The target was the transcription regulator PadR N-terminal domain-containing protein from an Acidobacteriota bacterium.

Target sequence: MCKIERVPAPHRIPTLPPKEALILDLLVREPALYGLQLVAASKGRLKRGTVYVTLGRMEEKGYISSRLEDAPPEAGGLPRRIYEPTAFGRRVLDAWTHVARRLSPEFAR

Starting nanobody, numbered sequentially: QLQLVESGGGLVQAGGSMRLSCAASRNTDFFLVGWHRQAPGKQRELVAKILLTQTDYADSVKGRFTISRDNTKNTVYLQMNSLKVEDTAVYYCKALDIEPVYTYWGQGTQVTVSS

This is the structural model for those sequences.
Amino acid sequence: MCKIERVPAPHRIPTLPPKEALILDLLVREPALYGLQLVAASKGRLKRGTVYVTLGRMEEKGYISSRLEDAPPEAGGLPRRIYEPTAFGRRVLDAWTHVARRLSPEFAR
Amino acid sequence: QLQLVESGGGLVQAGGSMRLSCAASRNTDFFLVGWHRQAPGKQRELVAKILLTQTDYADSVKGRFTISRDNTKNTVYLQMNSLKVEDTAVYYCKALDIEPVYTYWGQGTQVTVSS
Repeated sequence: MCKIERVPAPHRIPTLPPKEALILDLLVREPALYGLQLVAASKGRLKRGTVYVTLGRMEEKGYISSRLEDAPPEAGGLPRRIYEPTAFGRRVLDAWTHVARRLSPEFAR
Repeated sequence: QLQLVESGGGLVQAGGSMRLSCAASRNTDFFLVGWHRQAPGKQRELVAKILLTQTDYADSVKGRFTISRDNTKNTVYLQMNSLKVEDTAVYYCKALDIEPVYTYWGQGTQVTVSS
């Protein structure tokens, strides 16, 4: 059975709210981050109290994936959920970055 | 309704430093934000930008200028060090959102570098 990657609905393009764009950008630069590492890397743009809701939404959209990973013994060994961008998520970020650059040519110089 | 207001400009001696601020009237989680400048008789040019988490600078200011943002104050900064007479210009803050796609300009702030 051919597994067809989720294709956007014919009448809508994939949305990319600001905090989802930030998370994708962080994960593209440094994949395999935990949620609290994302909060720290965001330098105040993501909040502990809401980051997991955003991550859940991004997984539902197919922008990121996650897996459980055992933490090292010095961290108590408890499993931590790490996140990575999907191929689709990378394409969505690239597309919106390209749109932004094309619609603001003054930023290209 | 969103407004960008630049401040911090003025007169400064060559070799000096100056910090420009761009305050947004509300939420500043912009996809792309940056500083442009326009010297007399010249076209407006990009000085520095932040695209999500990546900063970028015009070659003429690399190593001397630093763009940053403070999301708790809805403000973007341009720290300008080792200023030269050729940095004299009106400096404009510009931002872009992508949902919906809107661009915003500030009114400008004058920076004059004297020799």

All structures and outcomes here were computed by a predictive model rather than measured in an assay.

## Round 1: G34Y/L52I

Binder G34 in CDR1 grazed target F107, while L52 in CDR2 lay against target A21 and D25. G34Y/L52I left predicted binding about unchanged, and the starting design was retained. The binder shifted: Y34 met target P105 and I52 added target L22, but binder L32 and H36 lost target F107. These gains and losses may have cancelled out.

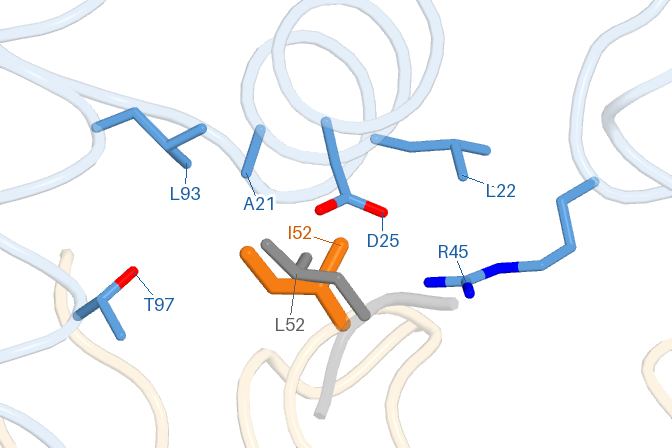
L52I near target A21, L22 and D25, with the old side chain gray, the new one orange and target residues blue. Each close-up shows one of several predicted models, with close polar atoms joined by dashes; the text goes by what most predictions agree on, which may be fewer bonds.

## Round 2: G34P

Proline replaced the same glycine beside target F107. The variant was predicted to be strongly affinity-lowering and was dropped. No reliable binding geometry emerged. Since the much larger tyrosine had been tolerated, proline's backbone constraints were a likelier cause than its size.

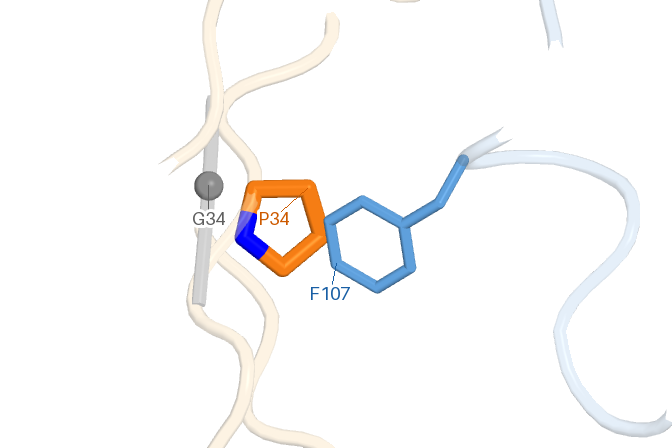
G34P laid onto the earlier design's pose, beside target F107.

## Round 3: T53S/E99Q

Binder T53 in CDR2 hydrogen-bonded to target D25 and R29 and touched L26; E99 in CDR3 contacted target T15 and L16. The predicted outcome for target engagement was an improvement, making T53S/E99Q the best design so far. S53 kept all but the bond to target R29, and Q99 added target W96. A neutral amide may have suited that largely nonpolar patch better than a carboxylate, although neither mutation was tested alone.

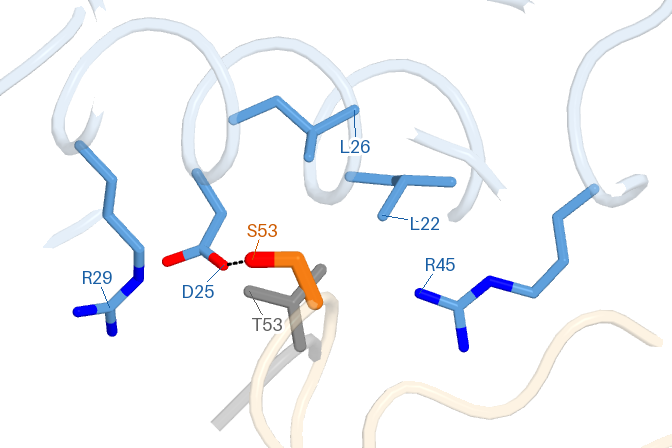
T53S beside target D25, L26 and R29.

## Round 4: Q54S/Q99G

Binder Q54 in CDR2 rested on target R29, while Q99 touched target T15, L16 and W96 and hydrogen-bonded to the L16 backbone. Q54S/Q99G weakened predicted binding and was not kept. S54 formed a hydrogen bond to target R29, but this apparently could not compensate for G99, which retained only slight contact with target W96.

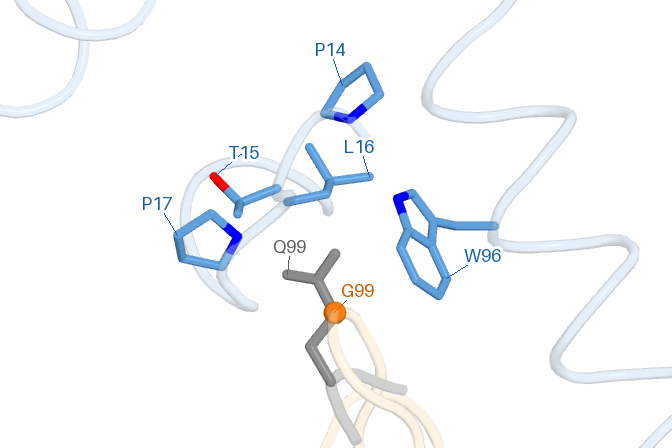
Q99G beside target T15, L16 and W96.

## Round 5: L32V/L52F

Binder L32 in CDR1 contacted target F107, and L52 sat against the target helix carrying A21 and D25. The variant was predicted to have much lower affinity and was discarded. It could not be placed confidently on the target. Phenylalanine may have crowded the helix, but an effect of valine could not be excluded.

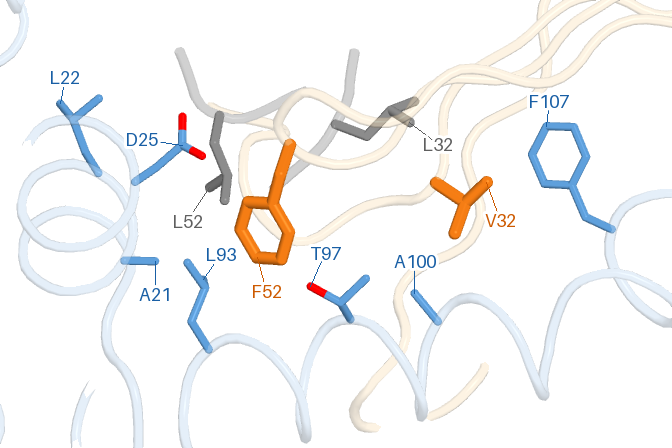
L52F and L32V with target A21, D25 and F107.

## Round 6: F31L/D56W

Binder F31 in CDR1 nestled against target A21, T97 and A100, and D56 in CDR2 formed a salt bridge with target R109. The modelled outcome was a loss of binding, so neither mutation was kept. L31 only brushed the two alanines, and W56 met target R109 without the charge pairing. Either change could have been responsible.

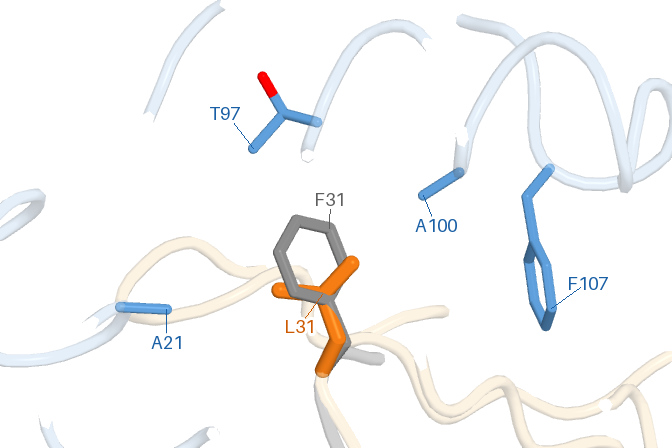
F31L among target A21, T97 and A100.

## Round 7: V101L

Binder V101 in CDR3 touched target L103. V101L strengthened predicted binding and became part of the best design so far. Leucine reached both target V99 and L103, suggesting that its extra length covered this hydrophobic helix face better. Elsewhere, binder L96 gained target A100, and target W96 exchanged contact with binder Q99 for F31.

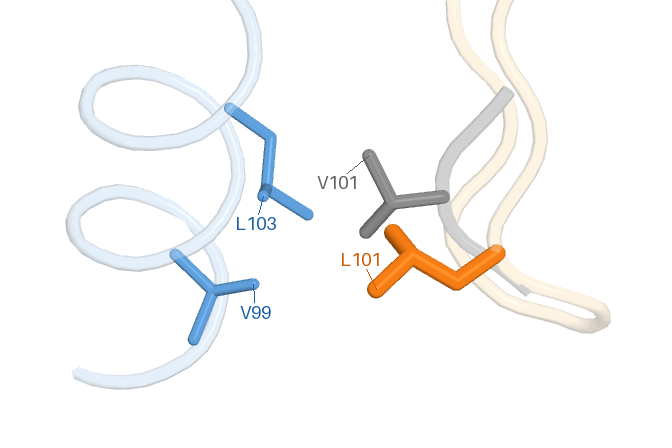
V101L beside target V99 and L103.

## Round 8: Q99G

Binder Q99 lay along target loop residues T15 and L16. On its own, Q99G was computed to be affinity-lowering and was set aside. Glycine made no stable contact, and binder L101 lost target V99, although I98 gained target P18. The glutamine side chain probably helped hold CDR3 against the target.

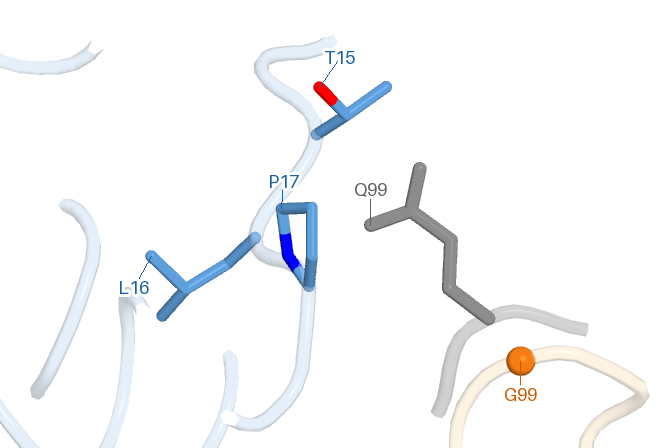
Q99G beside target T15, L16 and P17.

## Round 9: Q54W

Tryptophan replaced binder Q54, which leaned on target R29. The predicted outcome for engagement was a large loss, and glutamine was retained. Without a dependable model of the complex, the cause was uncertain, but the rigid, bulky ring may have fitted poorly against the target helix.

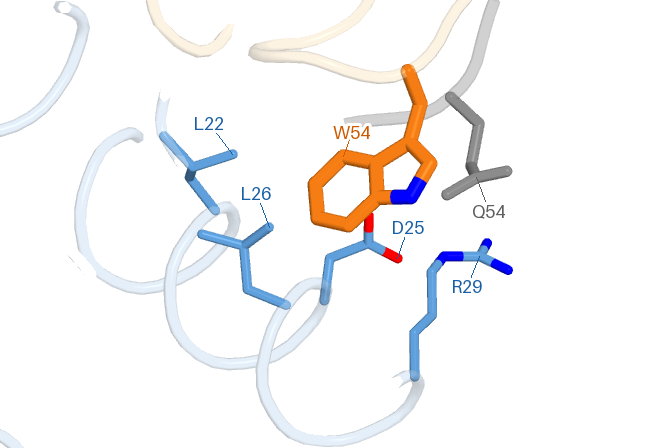
Q54W laid onto the earlier design's pose, near target D25, L26 and R29.

## Round 10: L32A/Y104M

Binder L32 touched target F107, whereas Y104 in CDR3 had no consistent partner. L32A/Y104M strengthened modelled binding, giving a new best design so far. A32 still met target F107, and M104 reached target I4. Binder L96 gained target L103 and F107, and K94 hydrogen-bonded to target S104, though a few other contacts were lost. Alanine may have made room while methionine engaged the target's N-terminal strand; their contributions were not separated.

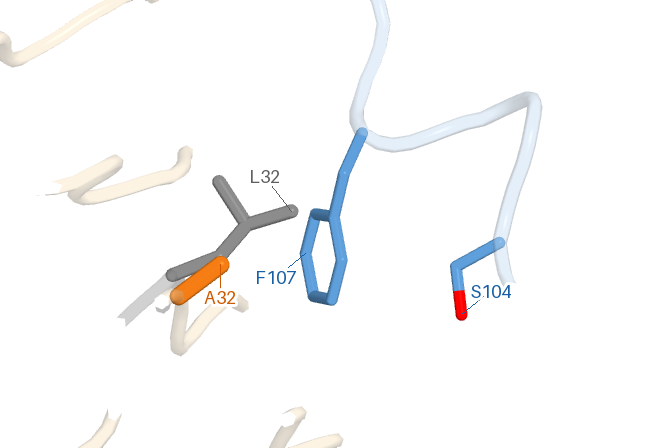
L32A beside target S104 and F107.

## Round 11: K94H/L101M

Binder K94 in CDR3 formed a salt bridge with target E106, while L101 contacted target V7, V99 and L103. The variant was predicted to be affinity-lowering and was not carried forward. H94 kept target S104 and F107 but lost the salt bridge. M101 traded target V7, including a backbone hydrogen bond, for W96. Both losses plausibly contributed.

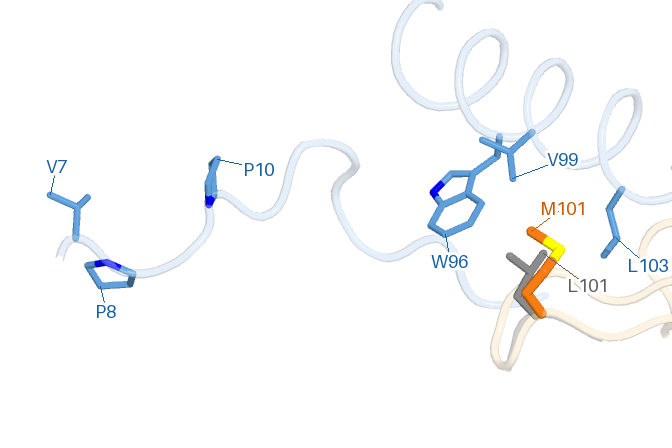
L101M among target V7, W96, V99 and L103.

## Round 12: S53R/D56T

Binder S53 hydrogen-bonded to target D25 and touched L26, while D56 only skimmed target R109. The outcome was a large loss of predicted binding, leaving the best design so far in place. No trustworthy complex was obtained. Despite its complementary charge, arginine may have been too long for the space beside target D25, though D56T could also have mattered.

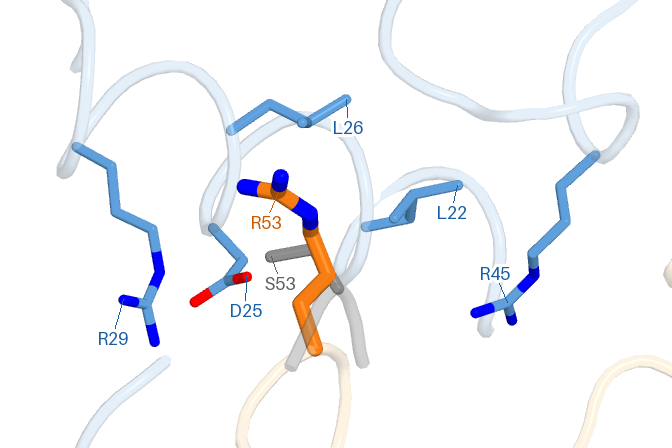
S53R near target D25, L26 and R29.

## Round 13: S53Y/Y102L

Binder S53 contacted target D25 and L26, and Y102 in CDR3 lay against target R6. S53Y/Y102L greatly weakened predicted binding and was rejected. The binder adopted a different pose, with Y53 against target A21, L22 and D25 and L102 lacking a steady partner. Added bulk at 53, the lost aromatic contact at 102, or both may have displaced it.

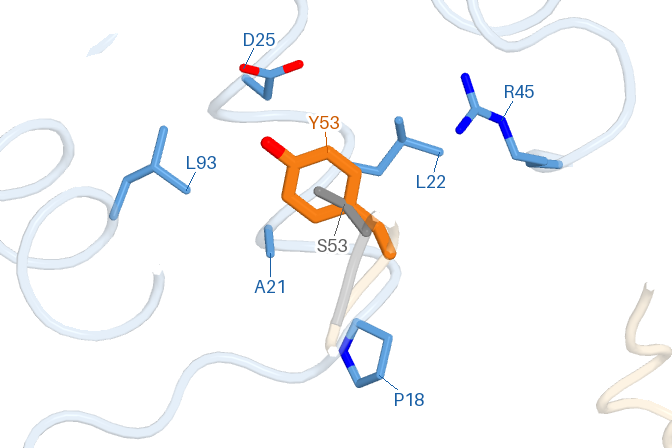
S53Y near target A21, L22 and D25, with the old binder laid onto the new pose.

## Round 14: L52I/M104V

Binder L52 touched target A21 and D25, and M104 touched target I4. The variant was predicted to be roughly affinity-preserving and was not adopted. Both new residues kept these contacts, suggesting tolerance of similar nonpolar side chains. Backbone hydrogen bonds to target K3 and V7 disappeared without an evident penalty.

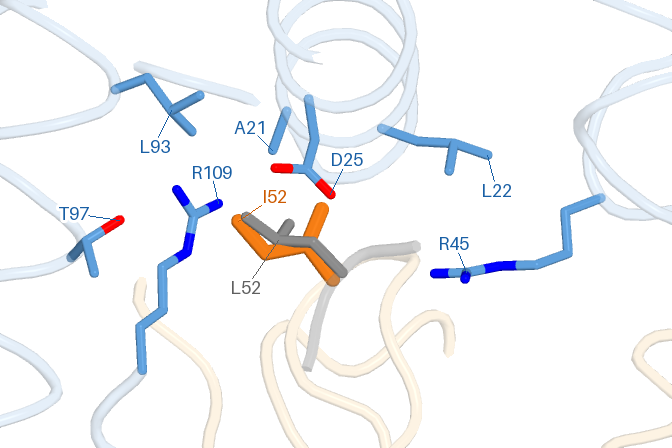
L52I beside target A21, D25 and R45.

## Round 15: S53E/Q99I

Binder S53 hydrogen-bonded to target D25, and Q99 to the backbone of target L16. The computed outcome for engagement was a large loss, and the pair was dropped. The binding geometry was unresolved, but glutamate could have been repelled by target D25, and an isoleucine side chain cannot form hydrogen bonds.

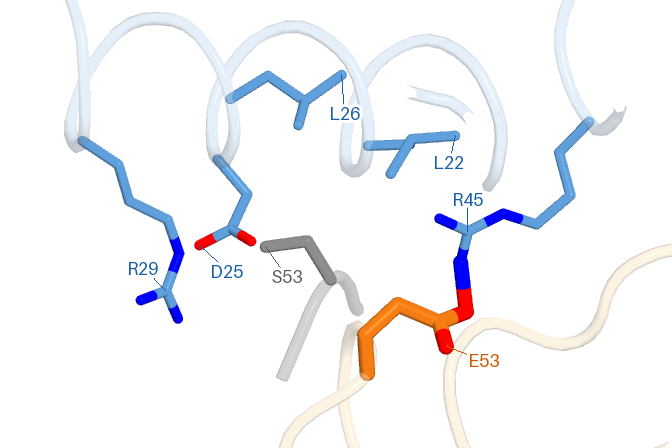
S53E near target D25, L26 and R29.

## Round 16: S53T/Q99N

These mutations restored threonine beside target D25 and shortened the binder amide that reached target T15 and L16. S53T/Q99N sharply weakened predicted binding and was not kept. T53 reproduced serine's contacts, whereas N99 lay against target L16 and P17 without the backbone hydrogen bond. Shorter reach may have mattered, but the contacts did not explain so large a drop.

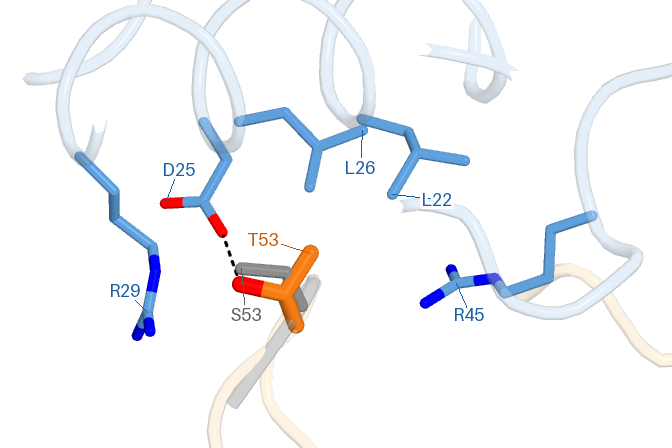
S53T beside target D25 and L26.

## Round 17: L52Y/Q99G

Binder L52 rested on target A21 and D25, and Q99 engaged target T15 and L16. The variant was modelled as strongly affinity-lowering and was discarded. Y52 added target L93 and hydrogen bonds to T97, but G99 disengaged and CDR3 lost interactions with target R6, V7 and L16. Q99G alone had cost less in an earlier design, so tyrosine may have added to the penalty despite its new contacts.

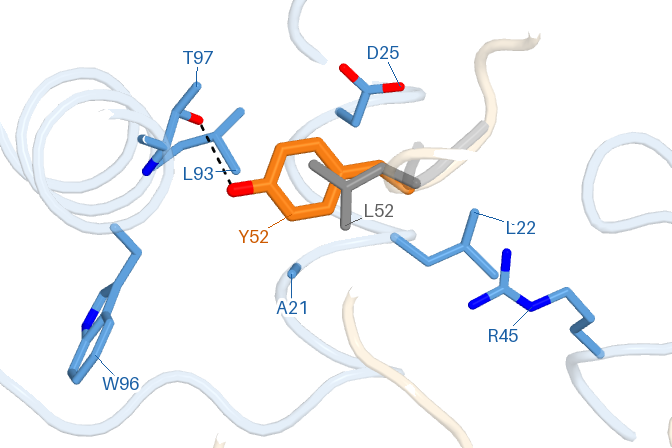
L52Y among target A21, D25, L93 and T97.

## Round 18: L96H/Y102W

In CDR3, binder L96 packed against target A100, L103 and F107, and Y102 against target R6. The predicted outcome was a large loss of binding, so both residues stayed. H96 hydrogen-bonded to target S104 and E106 but left A100 and L103, while W102 found no lasting contact. The new polar bonds apparently could not replace the lost packing.

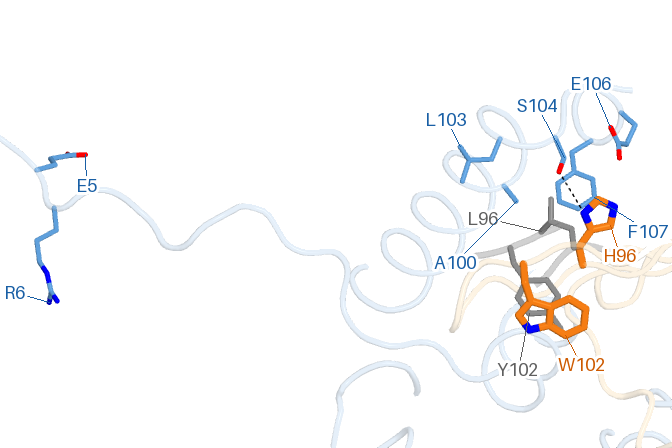
L96H and Y102W with target R6, A100, L103 and F107.

## Round 19: F31L/D56E

Binder F31 contacted target A21, T97 and A100, while D56 scarcely reached target R109. F31L/D56E greatly weakened predicted binding and was rejected. E56 formed a salt bridge with target R109, but L31 again made only marginal contact, and binder H36 and L46 lost target F107. Both variants containing F31L had fared poorly, implicating the missing ring without isolating it.

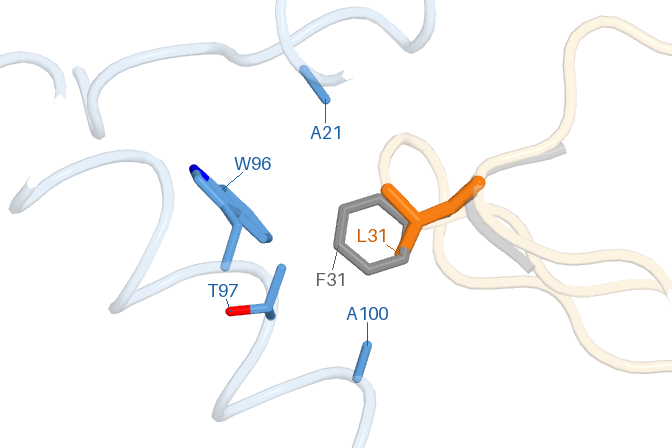
F31L beside target A21, T97 and A100.

## Overall best design

The best design came from round 10, carried L32A/T53S/E99Q/V101L/Y104M, and was predicted to bind far better than the starting nanobody, with a confidently modelled interface.

Final sequence: QLQLVESGGGLVQAGGSMRLSCAASRNTDFFAVGWHRQAPGKQRELVAKILLSQTDYADSVKGRFTISRDNTKNTVYLQMNSLKVEDTAVYYCKALDIQPLYTMWGQGTQVTVSS

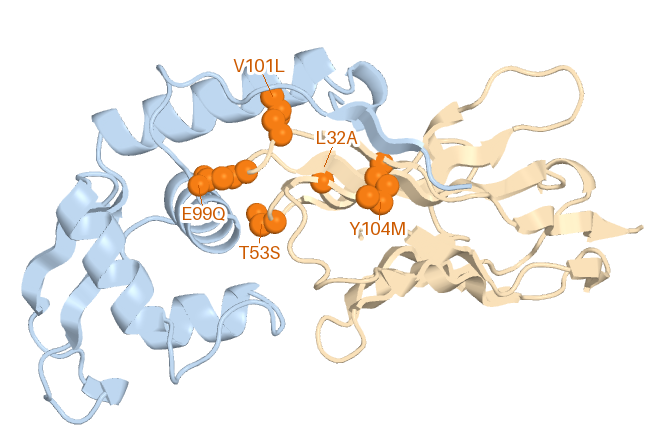
The final complex, with the target pale blue, the binder pale orange and side chains that differ from the start as orange spheres.

## What the target favored

The predictions favored nonpolar coverage of the target surface from W96 to F107: an aromatic ring at binder position 31, leucines at 96 and 101, and possibly a small residue at 32. Around this core, they favored binder K94 paired with target E106, a small hydroxyl side chain at 53 against target D25, and glutamine at 99 reaching the target L16 backbone. Binder residues 101 to 105 ran along the target's N-terminal strand, with Y102 on target R6 and methionine or valine at 104 on target I4. Binder position 52 accepted leucine or isoleucine.

Single mutations in the binder argued against proline at 34, tryptophan at 54 and glycine at 99. With less certainty, because the mutations came in pairs, the predictions also disfavored aromatics at 52, large or charged residues at 53, histidine at 94 or 96, and replacement of F31 or Y102.